# Stepwise redesign of a minibinder against a death-on-curing family toxin

The target is a type II toxin-antitoxin system death-on-curing family toxin from Serratia.

Target sequence: MIFLTAEDIAEFNAEIVPHGRQDGSKVEAVANRVLNAYHYENVTDVYRLAALYLIAISHGHIFLDGNKRTAFQSMALFLGINGIALREDAELG

Starting binder, the first parent sequence: MTIAEMLDIDAIGEREGLTDRHLDRFIEVFAEYFVAVAEREGDPNEIVRQAYEKTLAQVLPEAAAEN

Here is the predicted structure of the unmutated complex.
């Protein structure tokens, strides 16, 4: 399972809102929240983890602007890098 | 279409004819459907496709009504 770093998430927001402000500790908290769900809460489904990125980023007020788009792109990247790995033994779409 | 291509937000706007305001709405609605479907076991591609299609069915009429 490949997880996004706080740096990955912050880069998406910076691309969407070039002058946006970021709270680095809140971004780290989201990255850690997903890791904790995986390691300690037995959330191992890639789609549940992707949904956690989407919800935690979009509702967490992490950035002044672009939270929804940052959340969506983070979720999409997570699915893409882990969805391909999970489908390696299945039909390629 | 891959999951990455399907969920590219700028491509969605071009493909579905949605503006920036309606793309934000798309994300809100998508989040609700995706969370509901992702709590169930199922085919990964079907989960994403269902959330996407349900979102369009709601957002497209909303966007048209504002014109």
């Amino acid at each position: 399972m490949i997880f996004l770093t706080a740096e990955d998430i912050a880069e998406f927001n910076a691309e969407i809102v070039p002058h946006g402000r970021q709270d680095g500790s809140k971004v780290e908290a989201v990255a850690n929240r997903v890791l904790n769900a995986y390691h300690y809460e037995n959330v191992t489904d890639v789609y549940r983890l992707a949904a956690l990125y989407l919800i935690a980023i979009s509702h967490g007020h992490i950035f002044l602007d672009g939270n929804k788009r940052t959340a969506f792109q983070s979720m999409a990247l997570f699915l893409g890098i882990n969805g391909i790995a999970l489908r390696e033994d299945a039909e390629l779409g | 279409m891959t999951i990455a291509e399907m969920l590219d937000i700028d491509a969605i706007g071009e493909r579905e004819g949605l503006t920036d305001r309606h793309l934000d709405r798309f994300i809100e609605v998508f989040a609700e459907y995706f969370v509901a479907v992702a709590e169930r076991e199922g085919d990964p591609n079907e989960i994403v496709r269902q959330a996407y299609e349900k979102t369009l069915a709601q957002v497209l009429p909303e966007a048209a009504a504002e014109n």

Every structure, contact, gain and loss described here is a computed estimate, not a laboratory measurement.

## 1. Positions 7, 9 and 39

This step combines arginine in place of Leu7, valine in place of Ile9 and aspartate in place of Glu39. Predicted affinity stays about level, and the parent sequence is kept. In helix 1, Leu7 rests on the target's Phe72 and Ala76; Arg7 keeps Phe72 and adds a hydrogen bond to Gln73 and a salt bridge with Glu88. Val9, in helix 2, still meets Phe72 and also touches Lys68. In helix 3, Glu39 reaches the target's Arg48 through a backbone hydrogen bond, Asp39 through a salt bridge. The binder also shifts, losing contacts from Ile3 and Ile12, so the new polar contacts may simply offset lost nonpolar ones.

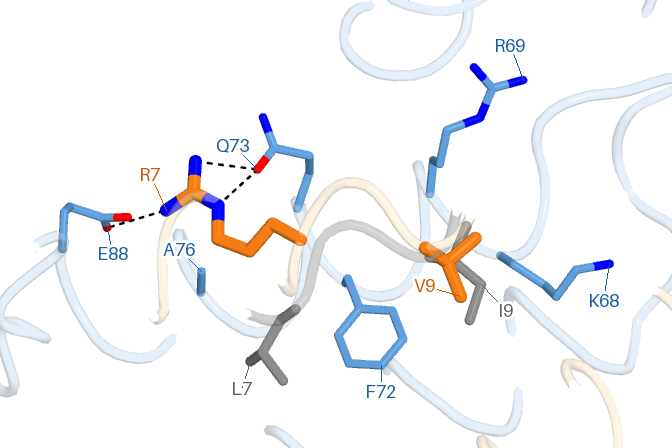
Close-up of arginine in place of Leu7 and valine in place of Ile9, the old binder laid onto the new pose, with old side chains gray, new ones orange and target residues, including Phe72, Gln73 and Glu88, blue. The close-ups each come from a single predicted structure, whose polar contacts are dashed; some don't hold up in repeat predictions, and the text doesn't count them.

## 2. Positions 7, 23, 28 and 31

Four substitutions are made together: arginine in place of Leu7, lysine in place of Leu23, aspartate in place of Glu28 and aspartate in place of Ala31. The result is a predicted loss, and the parent sequence stands. In the parent, Leu7 covers the target's Phe72 and Ala76, Leu23 lies against Arg69, Glu28 forms a salt bridge with Lys68, and Ala31 touches Leu54. The variant has no reliably predicted placement, so its own contacts cannot be read. One plausible factor is that three of the changes put charge where the parent has a nonpolar side chain, but the step cannot separate them.

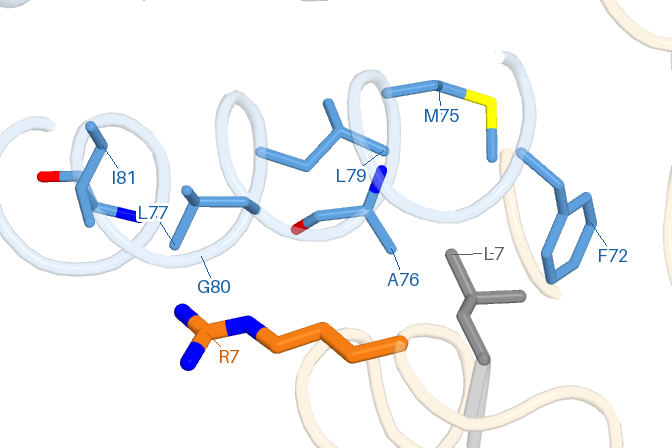
Close-up of arginine in place of Leu7, the variant laid onto the earlier design's pose, with the target's Phe72, Met75 and Ala76 among the residues drawn.

## 3. Position 34

The single substitution is leucine in place of Phe34, in the middle of helix 3. Predicted affinity rises by a large margin, and Leu34 joins the parent sequence. Phe34 touches the target's Tyr47, Ala50, Ala51 and Met75, whereas Leu34 keeps only Tyr47. The local contacts therefore shrink while the prediction improves. Leucine is smaller than phenylalanine, which may let the binder settle differently: the pose shifts, Met1 pairs backbone to backbone with the target's Leu92, and Thr2 reaches Asp89 and Ala90.

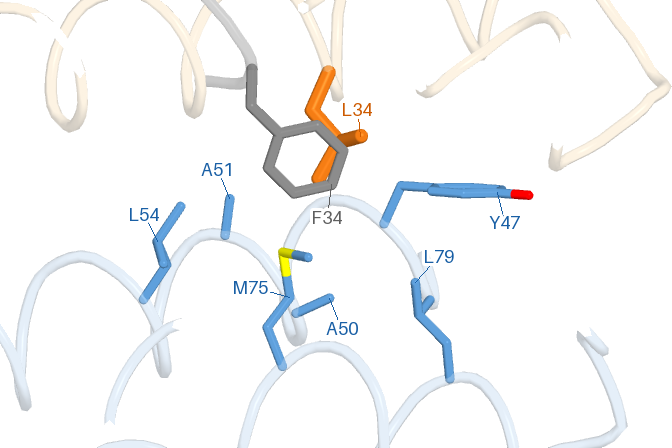
Close-up of leucine in place of Phe34, with the target's Tyr47, Ala50, Ala51 and Met75 among the residues drawn.

## 4. Positions 24, 31 and 53

Here tryptophan in place of Asp24, methionine in place of Ala31 and histidine in place of Glu53 are tried together. There is no clear predicted change, so none is carried forward. Asp24, in helix 3, touches the target's His59 and forms a salt bridge with Lys68; Trp24 keeps contact with Lys68 but loses both the salt bridge and His59. Met31 stays on Ile55 and adds Ala51. His53, in helix 4, gains a side-chain hydrogen bond to the backbone of Gly93, where Glu53 has no steady contact. These gains and losses may roughly cancel.

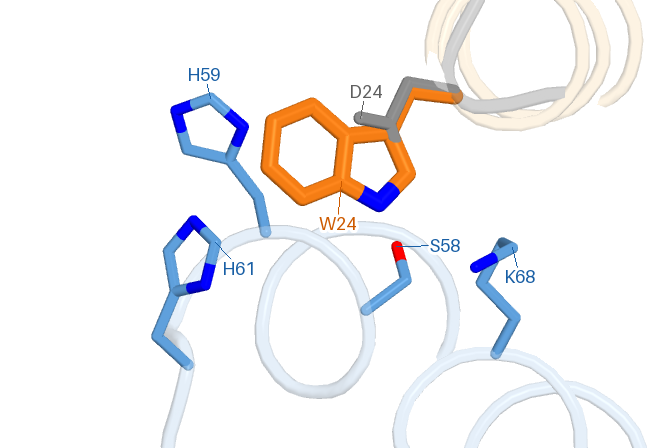
Close-up of tryptophan in place of Asp24, with the target's Ser58, His59, His61 and Lys68 drawn.

## 5. Position 54

Leucine in place of Lys54 is tested alone, near the end of helix 4. Predicted affinity is essentially unchanged, and Lys54 remains in the parent sequence. Neither side chain has a steady contact with the target. That distance probably explains why exchanging a positive charge for a nonpolar group matters so little here.

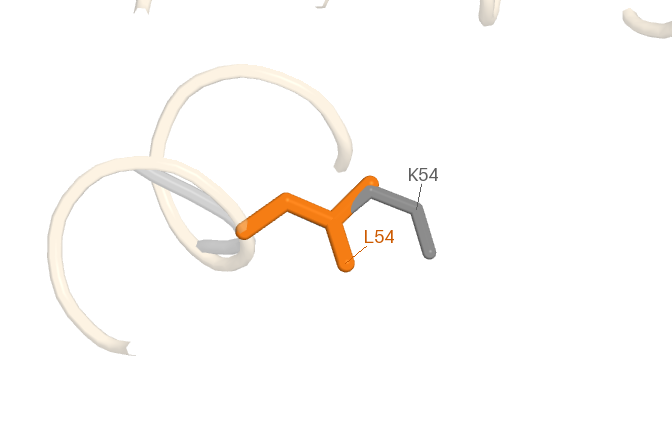
Close-up of leucine in place of Lys54, with no target residue close enough to be drawn.

## 6. Positions 2, 7 and 38

The set is serine in place of Thr2, proline in place of Leu7 and glycine in place of Ala38. Predicted affinity falls sharply, and the parent sequence is unchanged. In the opening loop, Thr2 makes a side-chain hydrogen bond to the backbone of the target's Glu88 and touches Asp89 and Ala90; Ser2 holds none of these steadily. Pro7 keeps only a faint contact with Phe72 and loses Met75, while Gly38 weakens the contact that Ala38 makes with Tyr47. All three replacements are smaller, so lost surface contact is a likely contributor, though no single change can be blamed.

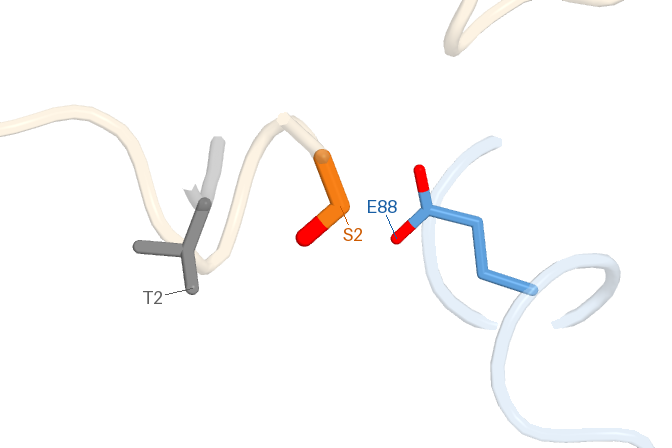
Close-up of serine in place of Thr2, the old binder laid onto the new pose, with the target's Glu88 drawn.

## 7. Positions 1, 2 and 3

Three neighbors change at once: glutamine in place of Met1, serine in place of Thr2 and phenylalanine in place of Ile3. This brings a predicted loss, and the parent sequence stays. Met1 forms backbone hydrogen bonds with the target's Glu91 and Leu92, and Gln1 has no steady contact. Ser2 retains only a slight touch on Asp89. Ile3, at the start of helix 1, meets Leu86, Arg87, Glu88 and Leu92, but Phe3 keeps only Arg87. The bulkier aromatic ring may fit this stretch less well, yet the combined step cannot isolate its effect.

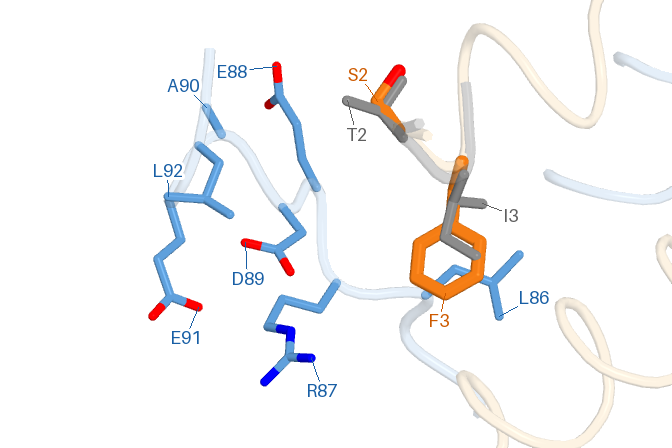
Close-up of phenylalanine in place of Ile3 and serine in place of Thr2, with the target's residues from Leu86 to Leu92 drawn.

## 8. Positions 4, 34 and 53

Threonine in place of Ala4, methionine in place of Leu34 and glutamine in place of Glu53 make up this step. Predicted affinity drops, and all three are set aside. Ala4, in helix 1, pairs backbone to backbone with the target's Glu88; Thr4 loses that bond and most of its contact. Met34 recovers the contacts with Tyr47, Ala50, Ala51 and Met75 that Phe34 once made, without an overall benefit. Position 53 has no steady contact either way. Weaker anchoring at Glu88 may contribute, but the changes are not separated.

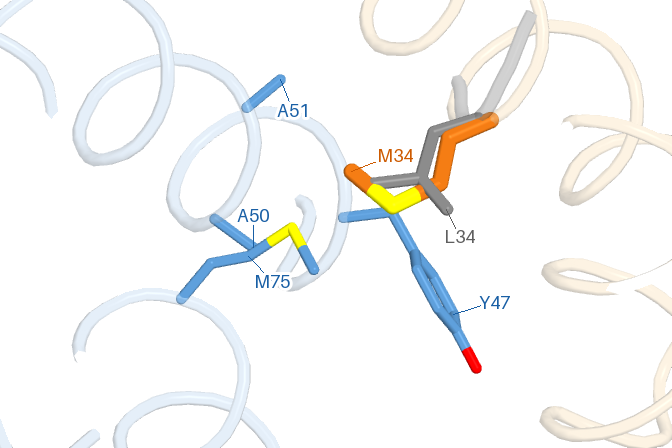
Close-up of methionine in place of Leu34, with the target's Tyr47, Ala50, Ala51 and Met75 drawn.

## 9. Positions 4, 11 and 48

This step joins glutamate in place of Ala4, glycine in place of Ala11 and isoleucine in place of Val48. It gives a predicted gain, and all three enter the parent sequence. Glu4 keeps the backbone pairing and contact with the target's Glu88. Position 11, in helix 2, has no steady contact before or after, and Ile48, in helix 4, still covers Leu86 as Val48 does. Elsewhere, Leu34 adds a contact with Ala51, while the binder's Glu5 now sits near the like-charged Glu91. These modest differences do not clearly explain the gain, and the three contributions remain unresolved.

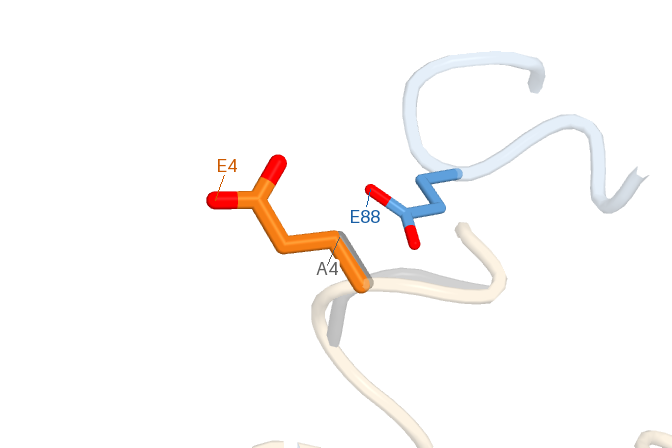
Close-up of glutamate in place of Ala4, with the target's Glu88 drawn.

## 10. Position 32

Arginine in place of Glu32 reverses a charge in helix 3. Predicted affinity holds steady, so Glu32 stays in the parent sequence. Neither residue steadily contacts the target, which probably leaves the new charge with little influence on the interface.

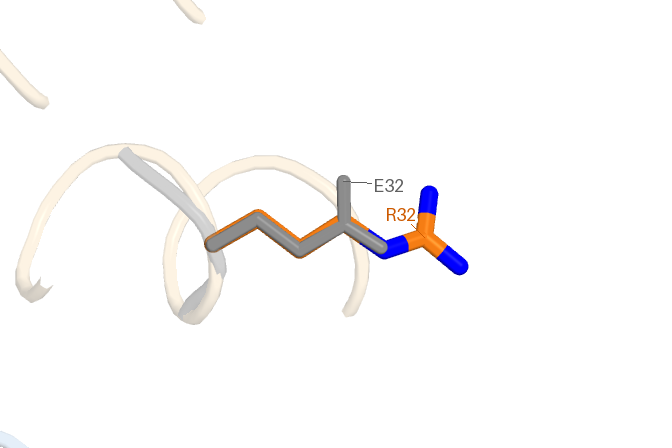
Close-up of arginine in place of Glu32, with no target residue close enough to be drawn.

## 11. Position 54

Leucine in place of Lys54 is tried again, now on the updated parent sequence. Once more there is no meaningful predicted change, and Lys54 is retained. Position 54 still lacks steady target contact with either side chain, consistent with a site where polarity has little bearing on binding.

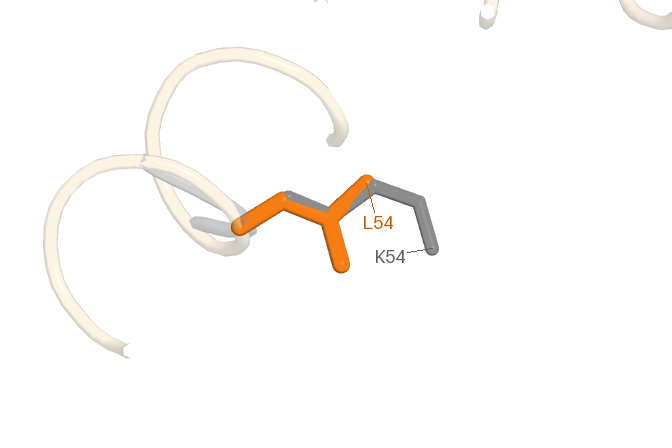
Close-up of leucine in place of Lys54 in the updated parent, with no target residue close enough to be drawn.

## 12. Positions 23, 26 and 48

The substitutions are histidine in place of Leu23, aspartate in place of Phe26 and glutamate in place of Ile48. Together they produce a large predicted loss, leaving the parent sequence as it is. Leu23 lies on the target's Lys68, Phe26 only grazes Phe72, and Ile48 covers Leu86. No trustworthy placement emerges for the variant, so the replacements' contacts are unknown. Swapping three nonpolar side chains for polar or charged ones is a likely problem, although the step does not show which matters most.

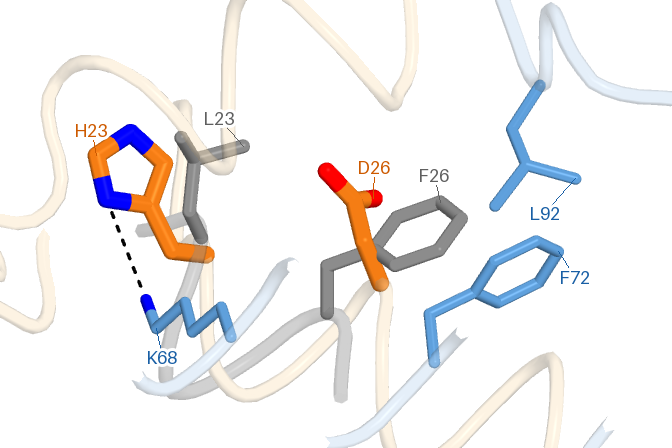
Close-up of histidine in place of Leu23 and aspartate in place of Phe26, with the target's Lys68, Phe72 and Leu92 drawn.

## 13. Positions 23, 28, 38 and 47

Proline in place of Leu23, tryptophan in place of Glu28, asparagine in place of Ala38 and serine in place of Ile47 are combined. Predicted affinity falls steeply, and none is kept. In the parent, Leu23 meets the target's Lys68, Glu28 hydrogen-bonds to His59, and Ala38 and Ile47 both touch Tyr47. The variant's binding position is too uncertain to compare contacts. Polar Asn38 and Ser47 may suit the aromatic Tyr47 less well, but the other two changes could matter as much.

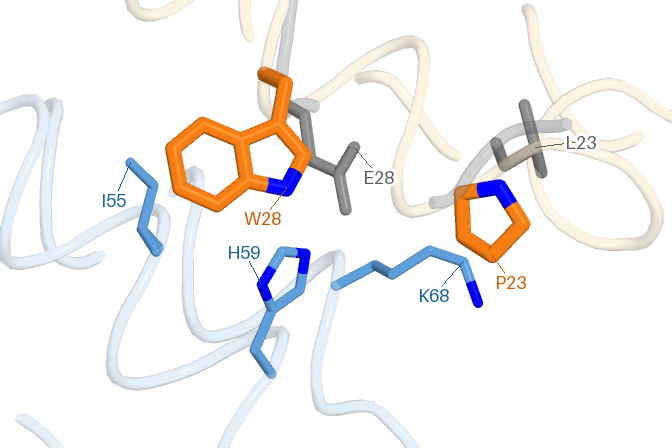
Close-up of tryptophan in place of Glu28 and proline in place of Leu23, with the target's Ile55, His59 and Lys68 drawn.

## 14. Position 28

Aspartate in place of Glu28 is examined alone. The predicted effect is negligible, and Glu28 remains. Both side chains hydrogen-bond to the target's His59, although the shorter aspartate gives up some surface contact, and neighboring Ile27 also loses its touch on His59. Keeping the negative charge and the hydrogen bond may be enough to hold the prediction level.

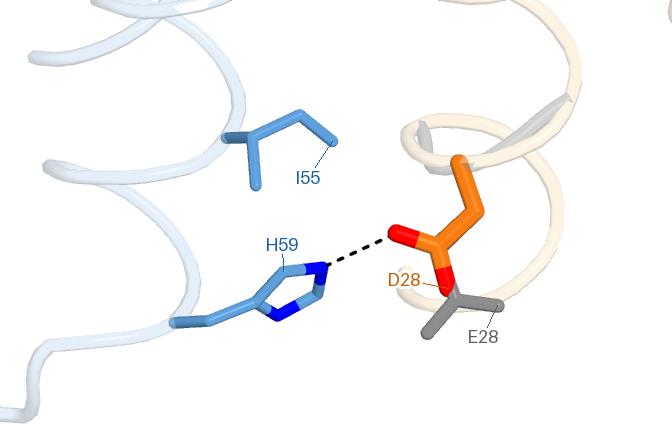
Close-up of aspartate in place of Glu28, with the target's Ile55 and His59 drawn.

## 15. Position 31

Aspartate in place of Ala31 is also made alone, in helix 3. It causes a large predicted loss, and Ala31 stays. The parent's alanine rests against the target's Ile55; with Asp31, the model no longer gives a dependable placement. A negative charge beside nonpolar Ile55 is probably unfavorable. Here the loss belongs to this one substitution.

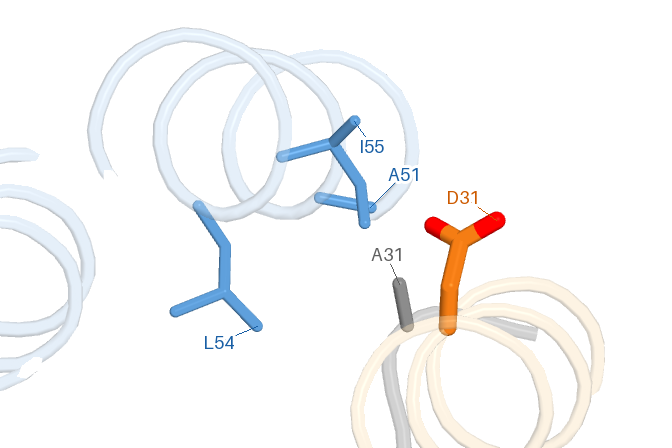
Close-up of aspartate in place of Ala31, the variant laid onto the earlier design's pose, with the target's Ala51, Leu54 and Ile55 drawn.

## 16. Positions 1, 4 and 7

Isoleucine in place of Met1, glutamine in place of Glu4 and isoleucine in place of Leu7 are tested together. Predicted affinity declines, so the parent sequence persists. Ile1 loses the backbone hydrogen bonds to the target's Glu91 and Leu92. Gln4 gives up backbone pairing with Glu88 but gains a side-chain hydrogen bond to the backbone of Arg87. Ile7 keeps Phe72 and loses Met75. The lost backbone bonds may outweigh the new one, though the shares are unknown.

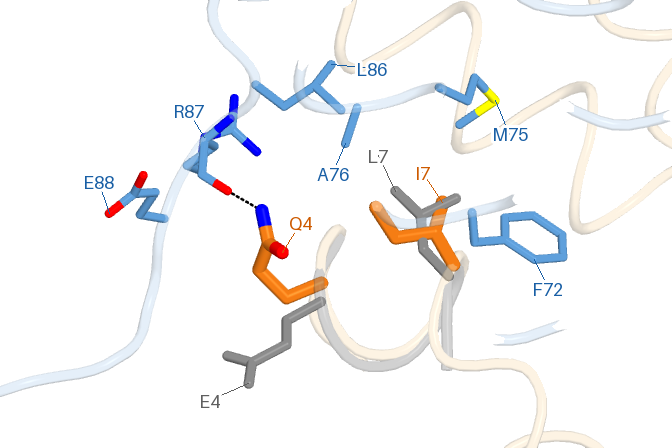
Close-up of isoleucine in place of Leu7 and glutamine in place of Glu4, with the target's Phe72, Met75, Arg87 and Glu88 among the residues drawn.

## 17. Positions 1, 4, 9 and 47

This set contains glutamine in place of Met1, alanine in place of Glu4, leucine in place of Ile9 and valine in place of Ile47. A large predicted loss follows, and nothing is carried forward. Gln1 and Ala4 both lose steady contact, including the backbone bonds to the target's Glu88, Glu91 and Leu92. Leu9 retains Lys68 and Phe72 but drops Arg69, while Val47 still meets Tyr47. The weakened chain start is a plausible cause, but not an isolated one.

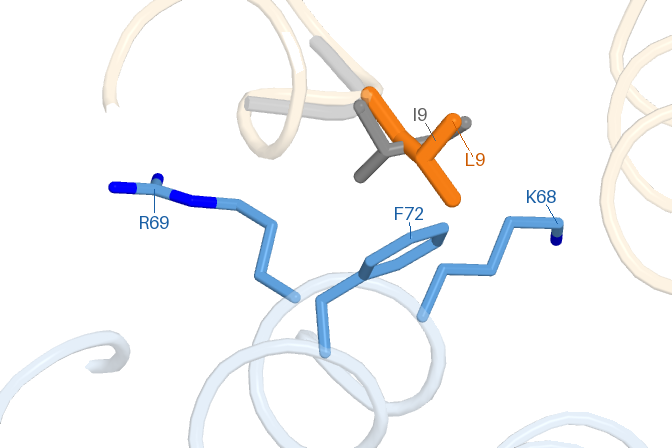
Close-up of leucine in place of Ile9, with the target's Lys68, Arg69 and Phe72 drawn.

## 18. Positions 2, 44 and 49

Isoleucine in place of Thr2, valine in place of Pro44 and isoleucine in place of Arg49 form the next step. Predicted affinity falls heavily, and the parent sequence is retained. Thr2 touches the target's Asp89, Ala90 and Glu91; Ile2 keeps only a slight contact with Leu92. In helix 4, Val44 stays on Ile84 and adds Tyr47 and Leu86, while Ile49 loses Arg49's contact with Leu92. Replacing polar Thr2 with a nonpolar side chain may hurt beside acidic residues, but the step does not isolate it.

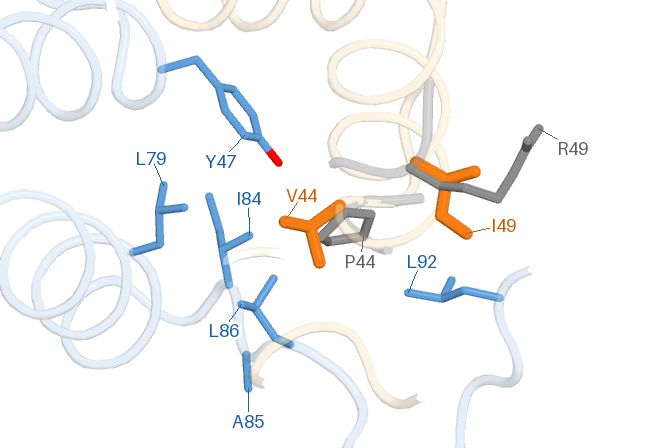
Close-up of valine in place of Pro44 and isoleucine in place of Arg49, with the target's Tyr47, Ile84, Leu86 and Leu92 among the residues drawn.

## 19. Positions 22, 24, 26 and 32

Four changes in helix 3 are combined: glutamine in place of His22, tyrosine in place of Asp24, tyrosine in place of Phe26 and arginine in place of Glu32. Predicted affinity rises, and all four join the parent sequence. Asp24 touches the target's His59 and forms a salt bridge with Lys68. Tyr24 exchanges that bridge for contacts with Ser58, His59 and Lys68, plus a backbone hydrogen bond to His59. Tyr26 grazes Phe72 as Phe26 does, and positions 22 and 32 have no steady contact. The larger aromatic surface of Tyr24 may help, though the gain belongs to the set.

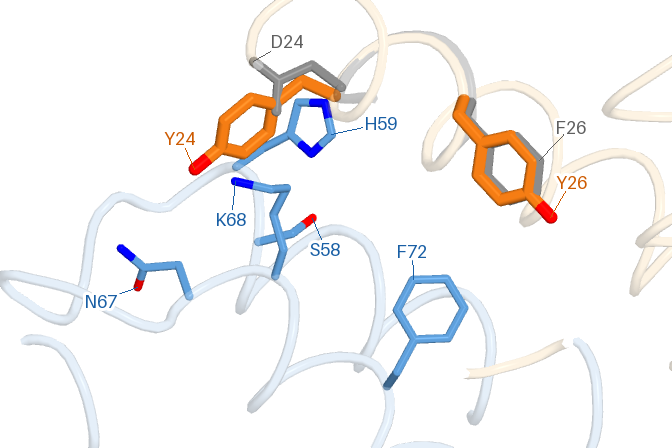
Close-up of tyrosine in place of Asp24 and tyrosine in place of Phe26, with the target's Ser58, His59, Lys68 and Phe72 among the residues drawn.

## The resulting design

The last parent sequence is the best overall, with a large predicted gain over the starting binder. It carries Glu4, Gly11, Gln22, Tyr24, Tyr26, Arg32, Leu34 and Ile48.

Final binder sequence: MTIEEMLDIDGIGEREGLTDRQLYRYIEVFARYLVAVAEREGDPNEIIRQAYEKTLAQVLPEAAAEN

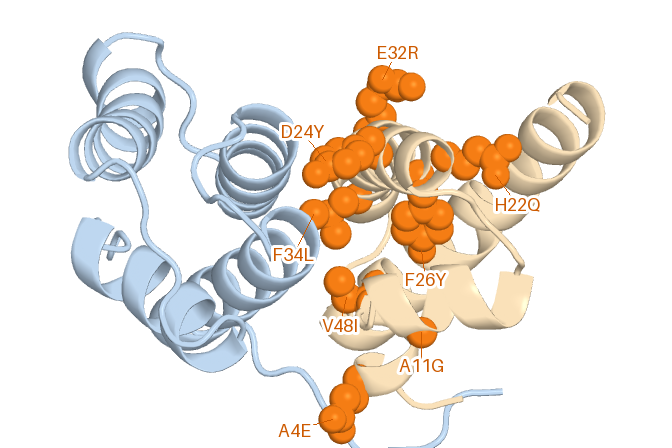
The whole final complex, with the target pale blue, the binder pale orange and the side chains that differ from the start shown as orange spheres.

## What this target wants from a binder

The predictions favor a nonpolar face on helix 3. Position 34 gives the clearest lesson: leucine is preferred to phenylalanine, and methionine appears only in a losing set, so more contacts there do not mean a better prediction. Position 31 should stay small or nonpolar: alanine works, methionine is tolerated within a neutral set, and aspartate alone is strongly unfavorable. Leu23 is worth keeping, since every set that replaces it loses, though its own share is unknown. At position 28, glutamate and aspartate serve about equally well beside the target's His59. Tyrosine at position 24 looks promising there too, but it has not been tested alone.

The chain start seems to need its backbone bonds to the target's stretch from Glu88 to Leu92. Met1, Thr2 and Ile3 are best left in place, because the sets that change them lose. Glu4 arrives with a gain, yet its individual effect is unproven. Leu7 and Ile9 offer nonpolar contact around Phe72; some replacements there sit in neutral sets, so neither is shown to be essential.

In helix 4, nonpolar side chains at positions 47 and 48 suit Tyr47 and Leu86, and polar replacements occur only in sets with large losses. Positions 32 and 54 lie away from the target and tolerate change. Above all, the predictions advise against placing charge on the nonpolar face and against judging a substitution by its number of contacts alone.